# Mutating a nanobody against an Xre/MbcA/ParS-like antitoxin

The target is the antitoxin Xre/MbcA/ParS-like toxin-binding domain-containing protein from Rhodobacterales.

Target sequence: MDDAERKIDEMTAELRARFENEFGDPAEMLAQPSLQPVLEALDPDYSELQKAAWLVAPCEDLDDEMPLRAVQKGEIDRVVLAAQQTRDITIG

Starting nanobody, numbered sequentially along the chain: QVQLQESGGGLVQPGGSLRLSCAASGSILSLFAPGWYRQPPGKQREWVATILARILIFYADSVKGRFAISRDNAKNTVYLQMNDLKPEDTAVYYCNAVKNGVFSWGQGTQVTVSS

In silico complex, binder last:
Amino acid sequence: MDDAERKIDEMTAELRARFENEFGDPAEMLAQPSLQPVLEALDPDYSELQKAAWLVAPCEDLDDEMPLRAVQKGEIDRVVLAAQQTRDITIG
Amino acid sequence: QVQLQESGGGLVQPGGSLRLSCAASGSILSLFAPGWYRQPPGKQREWVATILARILIFYADSVKGRFAISRDNAKNTVYLQMNDLKPEDTAVYYCNAVKNGVFSWGQGTQVTVSS
């Protein structure tokens, strides 16, 4: 196994632990109905933890607001547009 | 598989600064765990810094407070700002990231810190 693979696995476990301590179970967060349009817009290759982390990280396209907070304010369309930027649309 | 290309290496005196760049062939928002690794002469490659899932930044203990990893989404580029450089920072620096479960490495850029 590559040293990068091992190191990334270690950091991912730490991210999950920190996330769970502060926000609870990622799966429970992602199950909220208000978030579904945003989750559908995110890169489909994002893992569960990656989607949850995206929601709580300051987002440049949202003026450094957390996407989760913007959804709570009712700014769904704005957050969906930001989520679409995670997709790597490759035109051949 | 994303293509990664490092640049910005060079020869610098102790105490100096360099900024390394890692240009990605696609959006860096689609990448997982973009990060920097280095291989000192005659030693195994070692981890330096990583941005994980856009919210956590991790540094090796040997570079904390001296190096800063960042990104510019519009330029699809990840940076490593290296300050207060020391001879032990001499290495080939590599960029790495994961996309769709596939690890990609750049070709590396040489950093030499010598008086």
């Amino acid at each position: 196994m590559d040293d990068a693979e091992r190191k990334i696995d270690e950091m991912t476990a730490e991210l999950r632990a920190r996330f769970e301590n502060e926000f609870g179970d990622p799966a429970e967060m992602l199950a909220q109905p208000s978030l579904q349009p945003v989750l559908e817009a995110l890169d489909p290759d994002y893992s569960e933890l990656q989607k949850a982390a995206w929601l709580v990280a300051p987002c440049e396209d949202l003026d450094d607001e957390m996407p989760l907070r913007a959804v709570q304010k009712g700014e769904i369309d704005r957050v969906v547009l930001a989520a679409q930027q995670t997709r790597d649309i490759t035109i051949g | 598989q994303v293509q990664l290309q490092e640049s910005g290496g060079g020869l610098v005196q102790p105490g100096g600064s360099l900024r390394l760049s890692c240009a990605a062939s696609g959006s860096i928002l689609s990448l997982f765990a973009p990060g920097w690794y280095r291989q000192p002469p005659g030693k195994q490659r070692e981890w330096v810094a990583t941005i994980l899932a856009r919210i956590l930044i991790f540094y090796a203990d040997s570079v904390k407070g001296r190096f800063a990893i960042s990104r510019d989404n519009a330029k699809n580029t990840v940076y490593l700002q290296m300050n207060d450089l020391k001879p032990e920072d001499t290495a080939v620096y590599y960029c790495n990231a994961v996309k769709n479960g596939v690890f990609s490495w750049g070709q590396g850029t040489q950093v030499t810190v010598s008086s």

All structures and outcomes here are computed predictions, with no experiment to confirm them.

Step 1. Phe32Ile and Leu52Pro enter the starting nanobody, our first working design. Phe32 rests against target Ile8 and Gln50, and Leu52 against target Met11 and Leu15. This binder should bind far less avidly than the working design. No reliable pose emerges. Smaller side chains may leave the hydrophobic surface uncovered, and proline may distort CDR2.

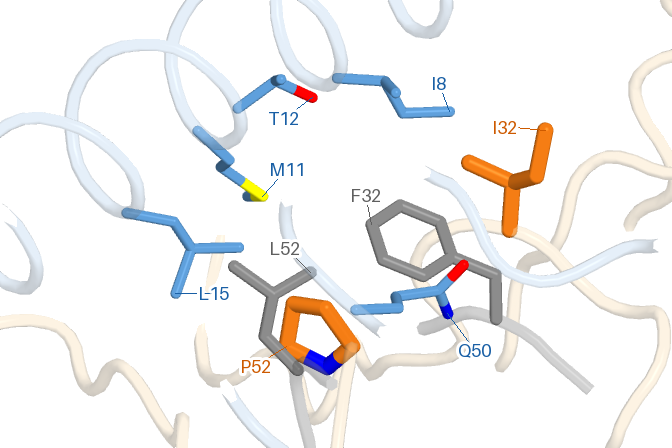
Leu52Pro and Phe32Ile near target Ile8, Met11, Leu15 and Gln50, with old side chains gray, new ones orange and target residues blue. Only one of the repeated predictions is pictured each time, with dashes for its possible hydrogen bonds; a bond that most other predictions lack is treated as absent in the text.

Step 2. Leu29Met is paired with Ile55Leu. Leu29 makes a backbone hydrogen bond to target Tyr46 and touches Gln85, while Ile55 sits against target Leu15, Ala53 and Ala57. The predicted outcome is a large loss of binding. The complex cannot be placed with confidence, so contacts offer no explanation.

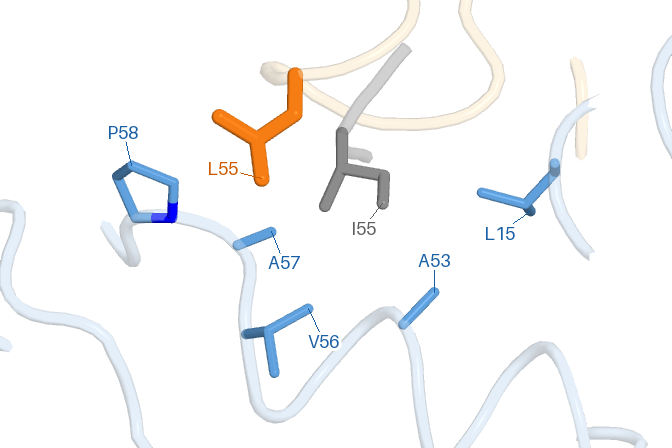
Ile55Leu, overlaid on the earlier pose, near target Leu15, Ala53 and Ala57.

Step 3. Leu29Val alone shortens the CDR1 side chain beside target Tyr46 and Gln85. When you put it into the binder, predicted affinity falls. Valine keeps the backbone bond but touches target Thr86 instead of Gln85, and binder Lys99 loses its salt bridge to target Asp88. A short, branched residue may seat this loop less well.

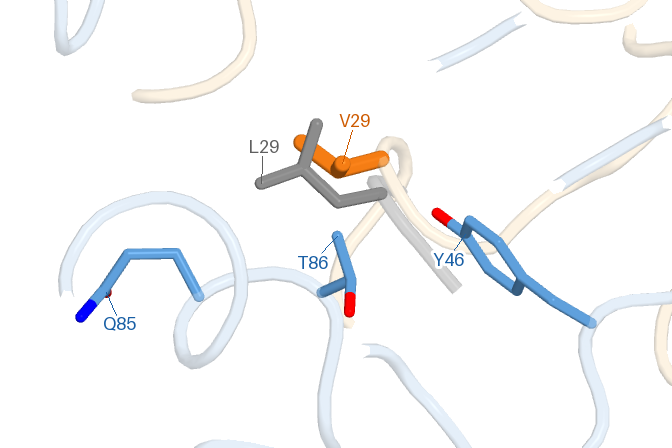
Leu29Val with target Tyr46, Gln85 and Thr86.

Step 4. Thr50Trp and Asn100Thr replace residues touching target Met11 and Asp45, respectively. Set against the working design, this variant's predicted binding is far inferior. There is no dependable pose. Tryptophan may be too bulky beside Met11, although the two mutations cannot be judged separately.

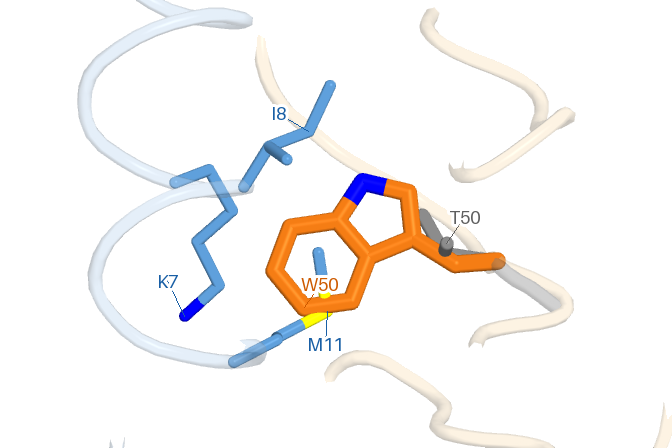
Thr50Trp, overlaid on the earlier pose, near target Lys7, Ile8 and Met11.

Step 5. Ala33Val enlarges a residue touching target Ile8, and Ile55Leu again reshapes the one against target Leu15, Ala53 and Ala57. This binder should bind far less avidly, and its pose is uncertain. Both pairs containing Ile55Leu fare badly, which hints that isoleucine's shape matters, but neither isolates it.

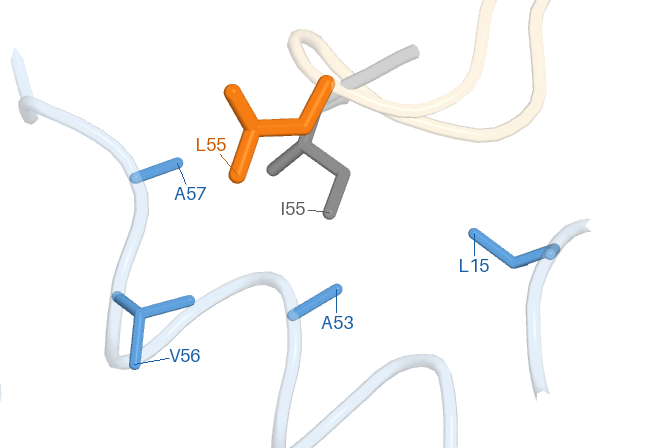
Ile55Leu with target Leu15, Ala53, Val56 and Ala57.

Step 6. Leu29Thr puts a small polar residue where leucine meets target Tyr46 and Gln85. The computed outcome is a loss of binding. Threonine keeps the Tyr46 bond and adds one to the Gln85 backbone, but binder Asn73 loses its hydrogen bond to target Glu60. As with valine, the side chain may be too short.

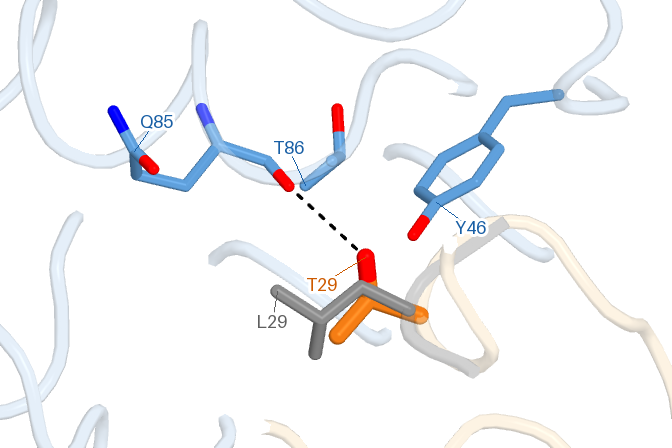
Leu29Thr with target Tyr46, Gln85 and Thr86.

Step 7. Leu29Arg comes with Asn100Gly, replacing the leucine at target Tyr46 and Gln85 and the asparagine against target Asp45. With both in the binder, predicted affinity rises sharply, and this becomes the working design. Arg29 keeps leucine's contacts, adds target Thr86 and forms a salt bridge with target Asp61. Gly100 only grazes Asp45, which binder Lys99 now pairs with instead of Asp88. Binder Arg54 gains a hydrogen bond to the target's Ala57 backbone. Arginine's reach and charge plausibly suit this acidic region, though glycine may also contribute.

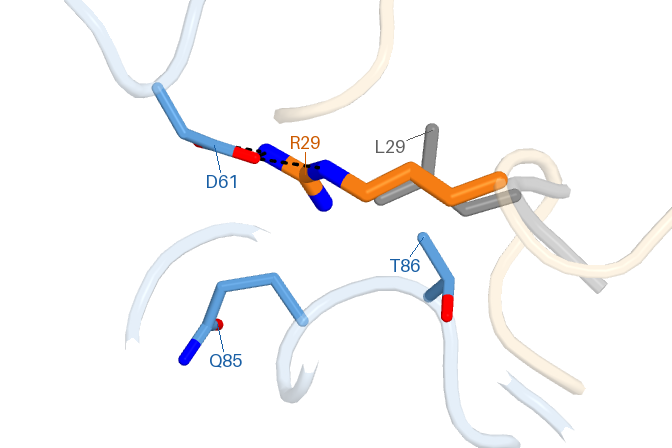
Leu29Arg with target Asp61, Gln85 and Thr86.

Step 8. Pro34Val changes a CDR1 residue with no lasting target contact. The variant's predicted binding is superior, and it becomes the working design. Valine makes no steady contact either. Binder Val98 replaces Ala33 against target Ile8, and Arg29 leaves target Thr86. The effect is presumably indirect, perhaps because removing proline lets the loops settle differently.

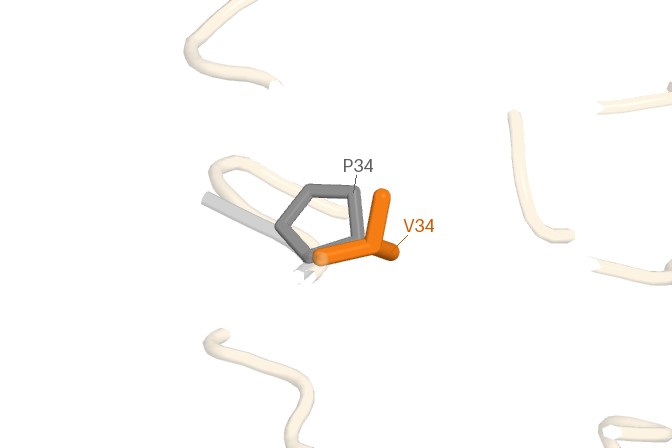
Pro34Val, with no target residue close enough to draw.

Step 9. Thr50Met and Lys99Asn alter the threonine on target Met11 and the lysine that forms salt bridges with target Asp43 and Asp45. This binder should bind far less avidly than the working design. Met50 spreads across target Lys7, Ile8 and Met11, while Asn99 hydrogen-bonds to target Gln50. Both salt bridges vanish, and binder Arg29 leaves target Tyr46 and Gln85. The lost charge is a likely contributor.

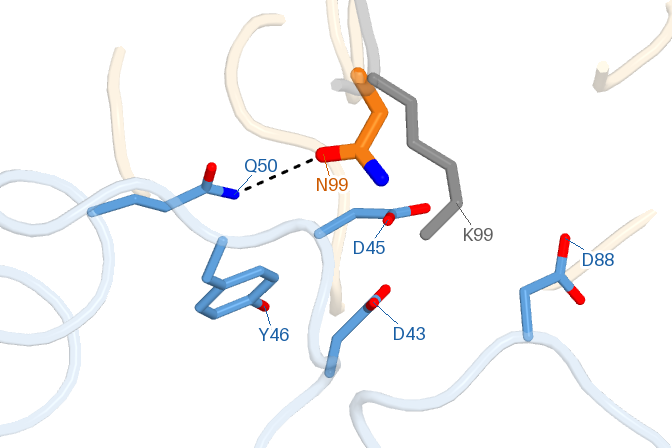
Lys99Asn with target Asp43, Asp45, Tyr46, Gln50 and Asp88.

Step 10. Arg29Ser changes the residue that engages target Tyr46, Asp61 and Gln85. The predicted outcome is a large loss of binding. Serine merely brushes Tyr46. Binder Arg54 also slips off target Trp54, and binder Lys99 loses its bridge to Asp45. This single mutation suggests that arginine both supplies contacts and steadies others.

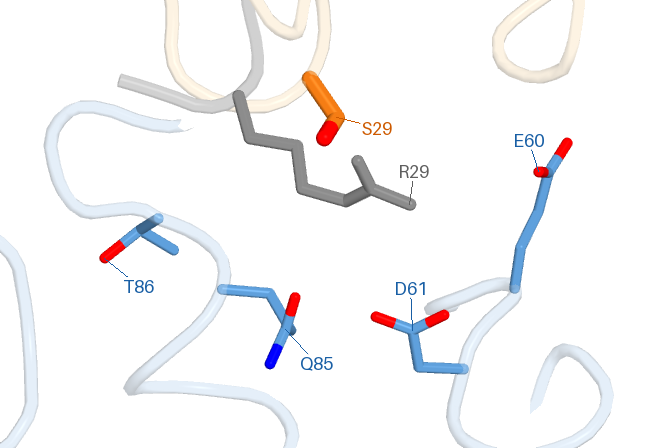
Arg29Ser with target Glu60, Asp61, Gln85 and Thr86.

Step 11. Ser27Lys is paired with Phe58Glu. Ser27 makes a backbone hydrogen bond to target Asp88, and Phe58 lies on target Met11 and Glu14. When you put both in, predicted affinity rises, giving a new working design. Lys27 keeps the bond and also leans on Asp88. Glu58 still touches Met11 but sits near the like charge of Glu14. Binder Leu52 gains target Ile8 and Leu56 gains Met11 and Glu14, while Trp47 leaves Met11. Either the lysine near an acid or this repacking could explain the gain.

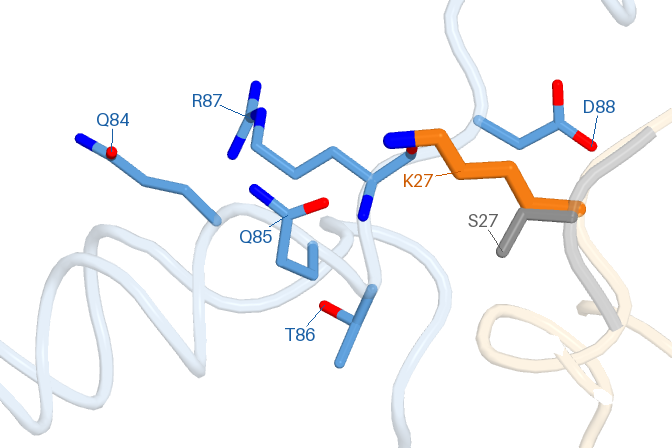
Ser27Lys with target Gln85, Thr86, Arg87 and Asp88.

Step 12. Glu58Lys reverses the charge beside target Met11 and Glu14. Its predicted binding is practically indistinguishable from that of the working design, which keeps Glu58. Lysine holds Met11 and forms a salt bridge with Glu14, but approaches target Arg18. With both charges nearby on the target, attraction and repulsion may roughly cancel.

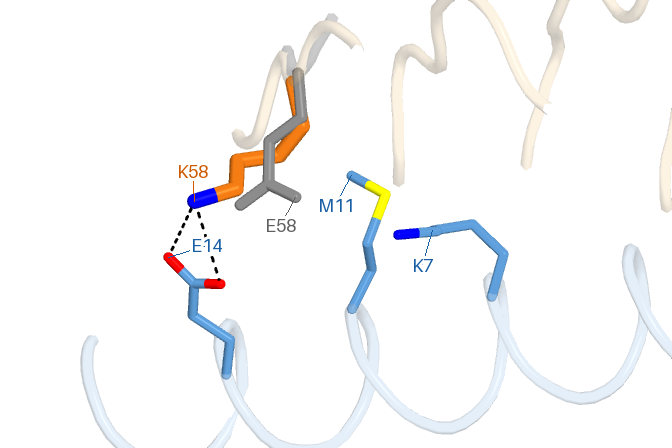
Glu58Lys with target Lys7, Met11 and Glu14.

Step 13. Leu52Tyr and Arg54Gln both lie in CDR2. Leu52 covers target Ile8, Met11 and Leu15. Arg54 lies against target Trp54 and Ala57 and hydrogen-bonds to their backbones and that of Pro58. This binder should bind less avidly. Tyr52 retains leucine's contacts and adds a hydrogen bond to target Thr12, which binder Phe32 leaves. Gln54 bonds to target Tyr46 instead. Losing arginine's network probably outweighs any gain, though tyrosine may share the blame.

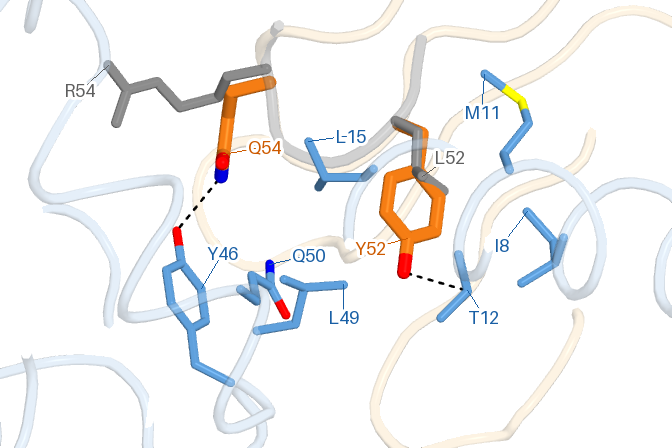
Leu52Tyr and Arg54Gln with target Ile8, Met11, Thr12, Leu15 and Tyr46.

Step 14. Ser30Tyr enlarges a residue that only skims target Asp43, Tyr46, Gln50, Thr86 and Asp88, and Lys99Leu replaces the partner of target Asp43 and Asp45. The modelled outcome is a large loss of binding. Tyr30 hydrogen-bonds to target Asp61 and touches Gln85 and Thr86, while Leu99 meets target Ile89. Binder Arg29 loses Tyr46 and Gln85, and Leu31 its backbone bond to Gln50. Tyrosine may crowd CDR1, but the shift of Arg29 also accompanies the loss of Lys99 in step 9.

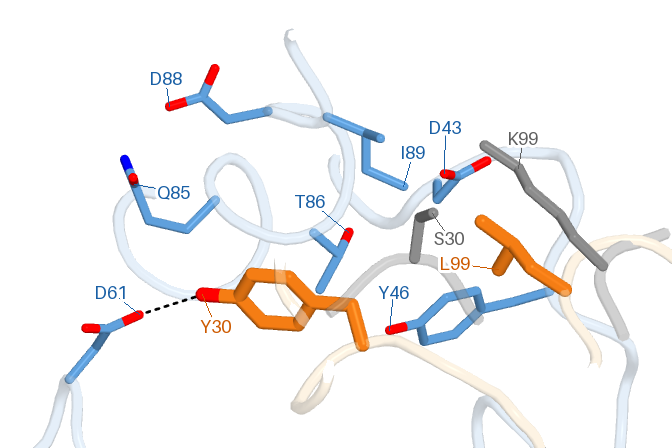
Ser30Tyr and Lys99Leu with target Asp43, Asp61, Gln85, Thr86 and Ile89.

Step 15. Arg29Leu replaces the arginine at target Tyr46, Asp61 and Gln85, and Ala53Tyr enlarges a residue in faint contact with the target's Leu15 and Ala53. With both in place, predicted affinity falls steeply. Leu29 keeps the Tyr46 bond and touches Thr86, but cannot pair with Asp61. Tyr53 settles on target Trp54, while binder Arg54 loses its packing there and its bond to Ala57. Lost charge and crowding probably outweigh a new salt bridge from binder Glu58 to target Lys7.

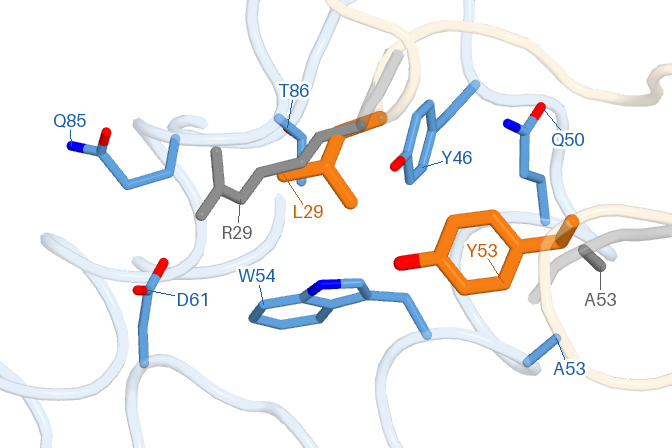
Arg29Leu and Ala53Tyr with target Tyr46, Trp54, Asp61, Gln85 and Thr86.

Step 16. Val98Trp enlarges the CDR3 residue against target Ile8. Compared with the working design, its predicted binding is inferior. Tryptophan reaches target Glu5 as well, but binder Phe32 leaves target Thr12, Arg54 loses its packing on Trp54, and Arg45 loses its salt bridge to Asp2. The large ring may push the nanobody out of position.

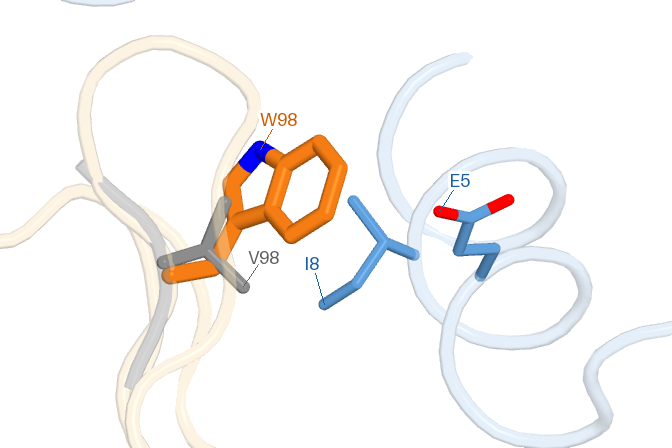
Val98Trp with target Glu5 and Ile8.

The best design is that of step 11, carrying Ser27Lys, Leu29Arg, Pro34Val, Phe58Glu and Asn100Gly. Its interface is modelled with confidence, and it is predicted to bind far better than the starting nanobody.

Final sequence: QVQLQESGGGLVQPGGSLRLSCAASGKIRSLFAVGWYRQPPGKQREWVATILARILIEYADSVKGRFAISRDNAKNTVYLQMNDLKPEDTAVYYCNAVKGGVFSWGQGTQVTVSS

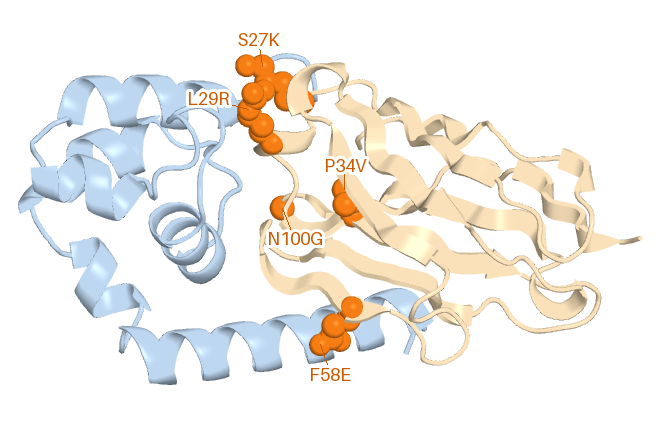
The final complex, with the target pale blue, the binder pale orange and the changed side chains as orange spheres.

The predictions favor positive side chains facing the target's acidic loops: Arg29 toward Asp61 and Lys99 toward Asp43 and Asp45, with Lys27 beside Asp88 less certain. They also favor keeping binder Arg54 against the target's backbone at Trp54, Ala57 and Pro58, and preserving the CDR1 backbone bonds to Tyr46, Gln50 and Asp88.

On the target's helical face, Ala4, Ile8, Met11 and Leu15 are covered by mostly hydrophobic binder residues, including Leu52, Ile55, Leu56, Val98 and Phe103. Valine is preferred to proline at binder position 34, and position 58 accepts either charge. The predictions argue against short side chains at 29 and tryptophan at 98. Less firmly, since these come only in pairs, they disfavor neutral residues at 54 and 99, leucine at 55, and added bulk at 30, 50 and 53.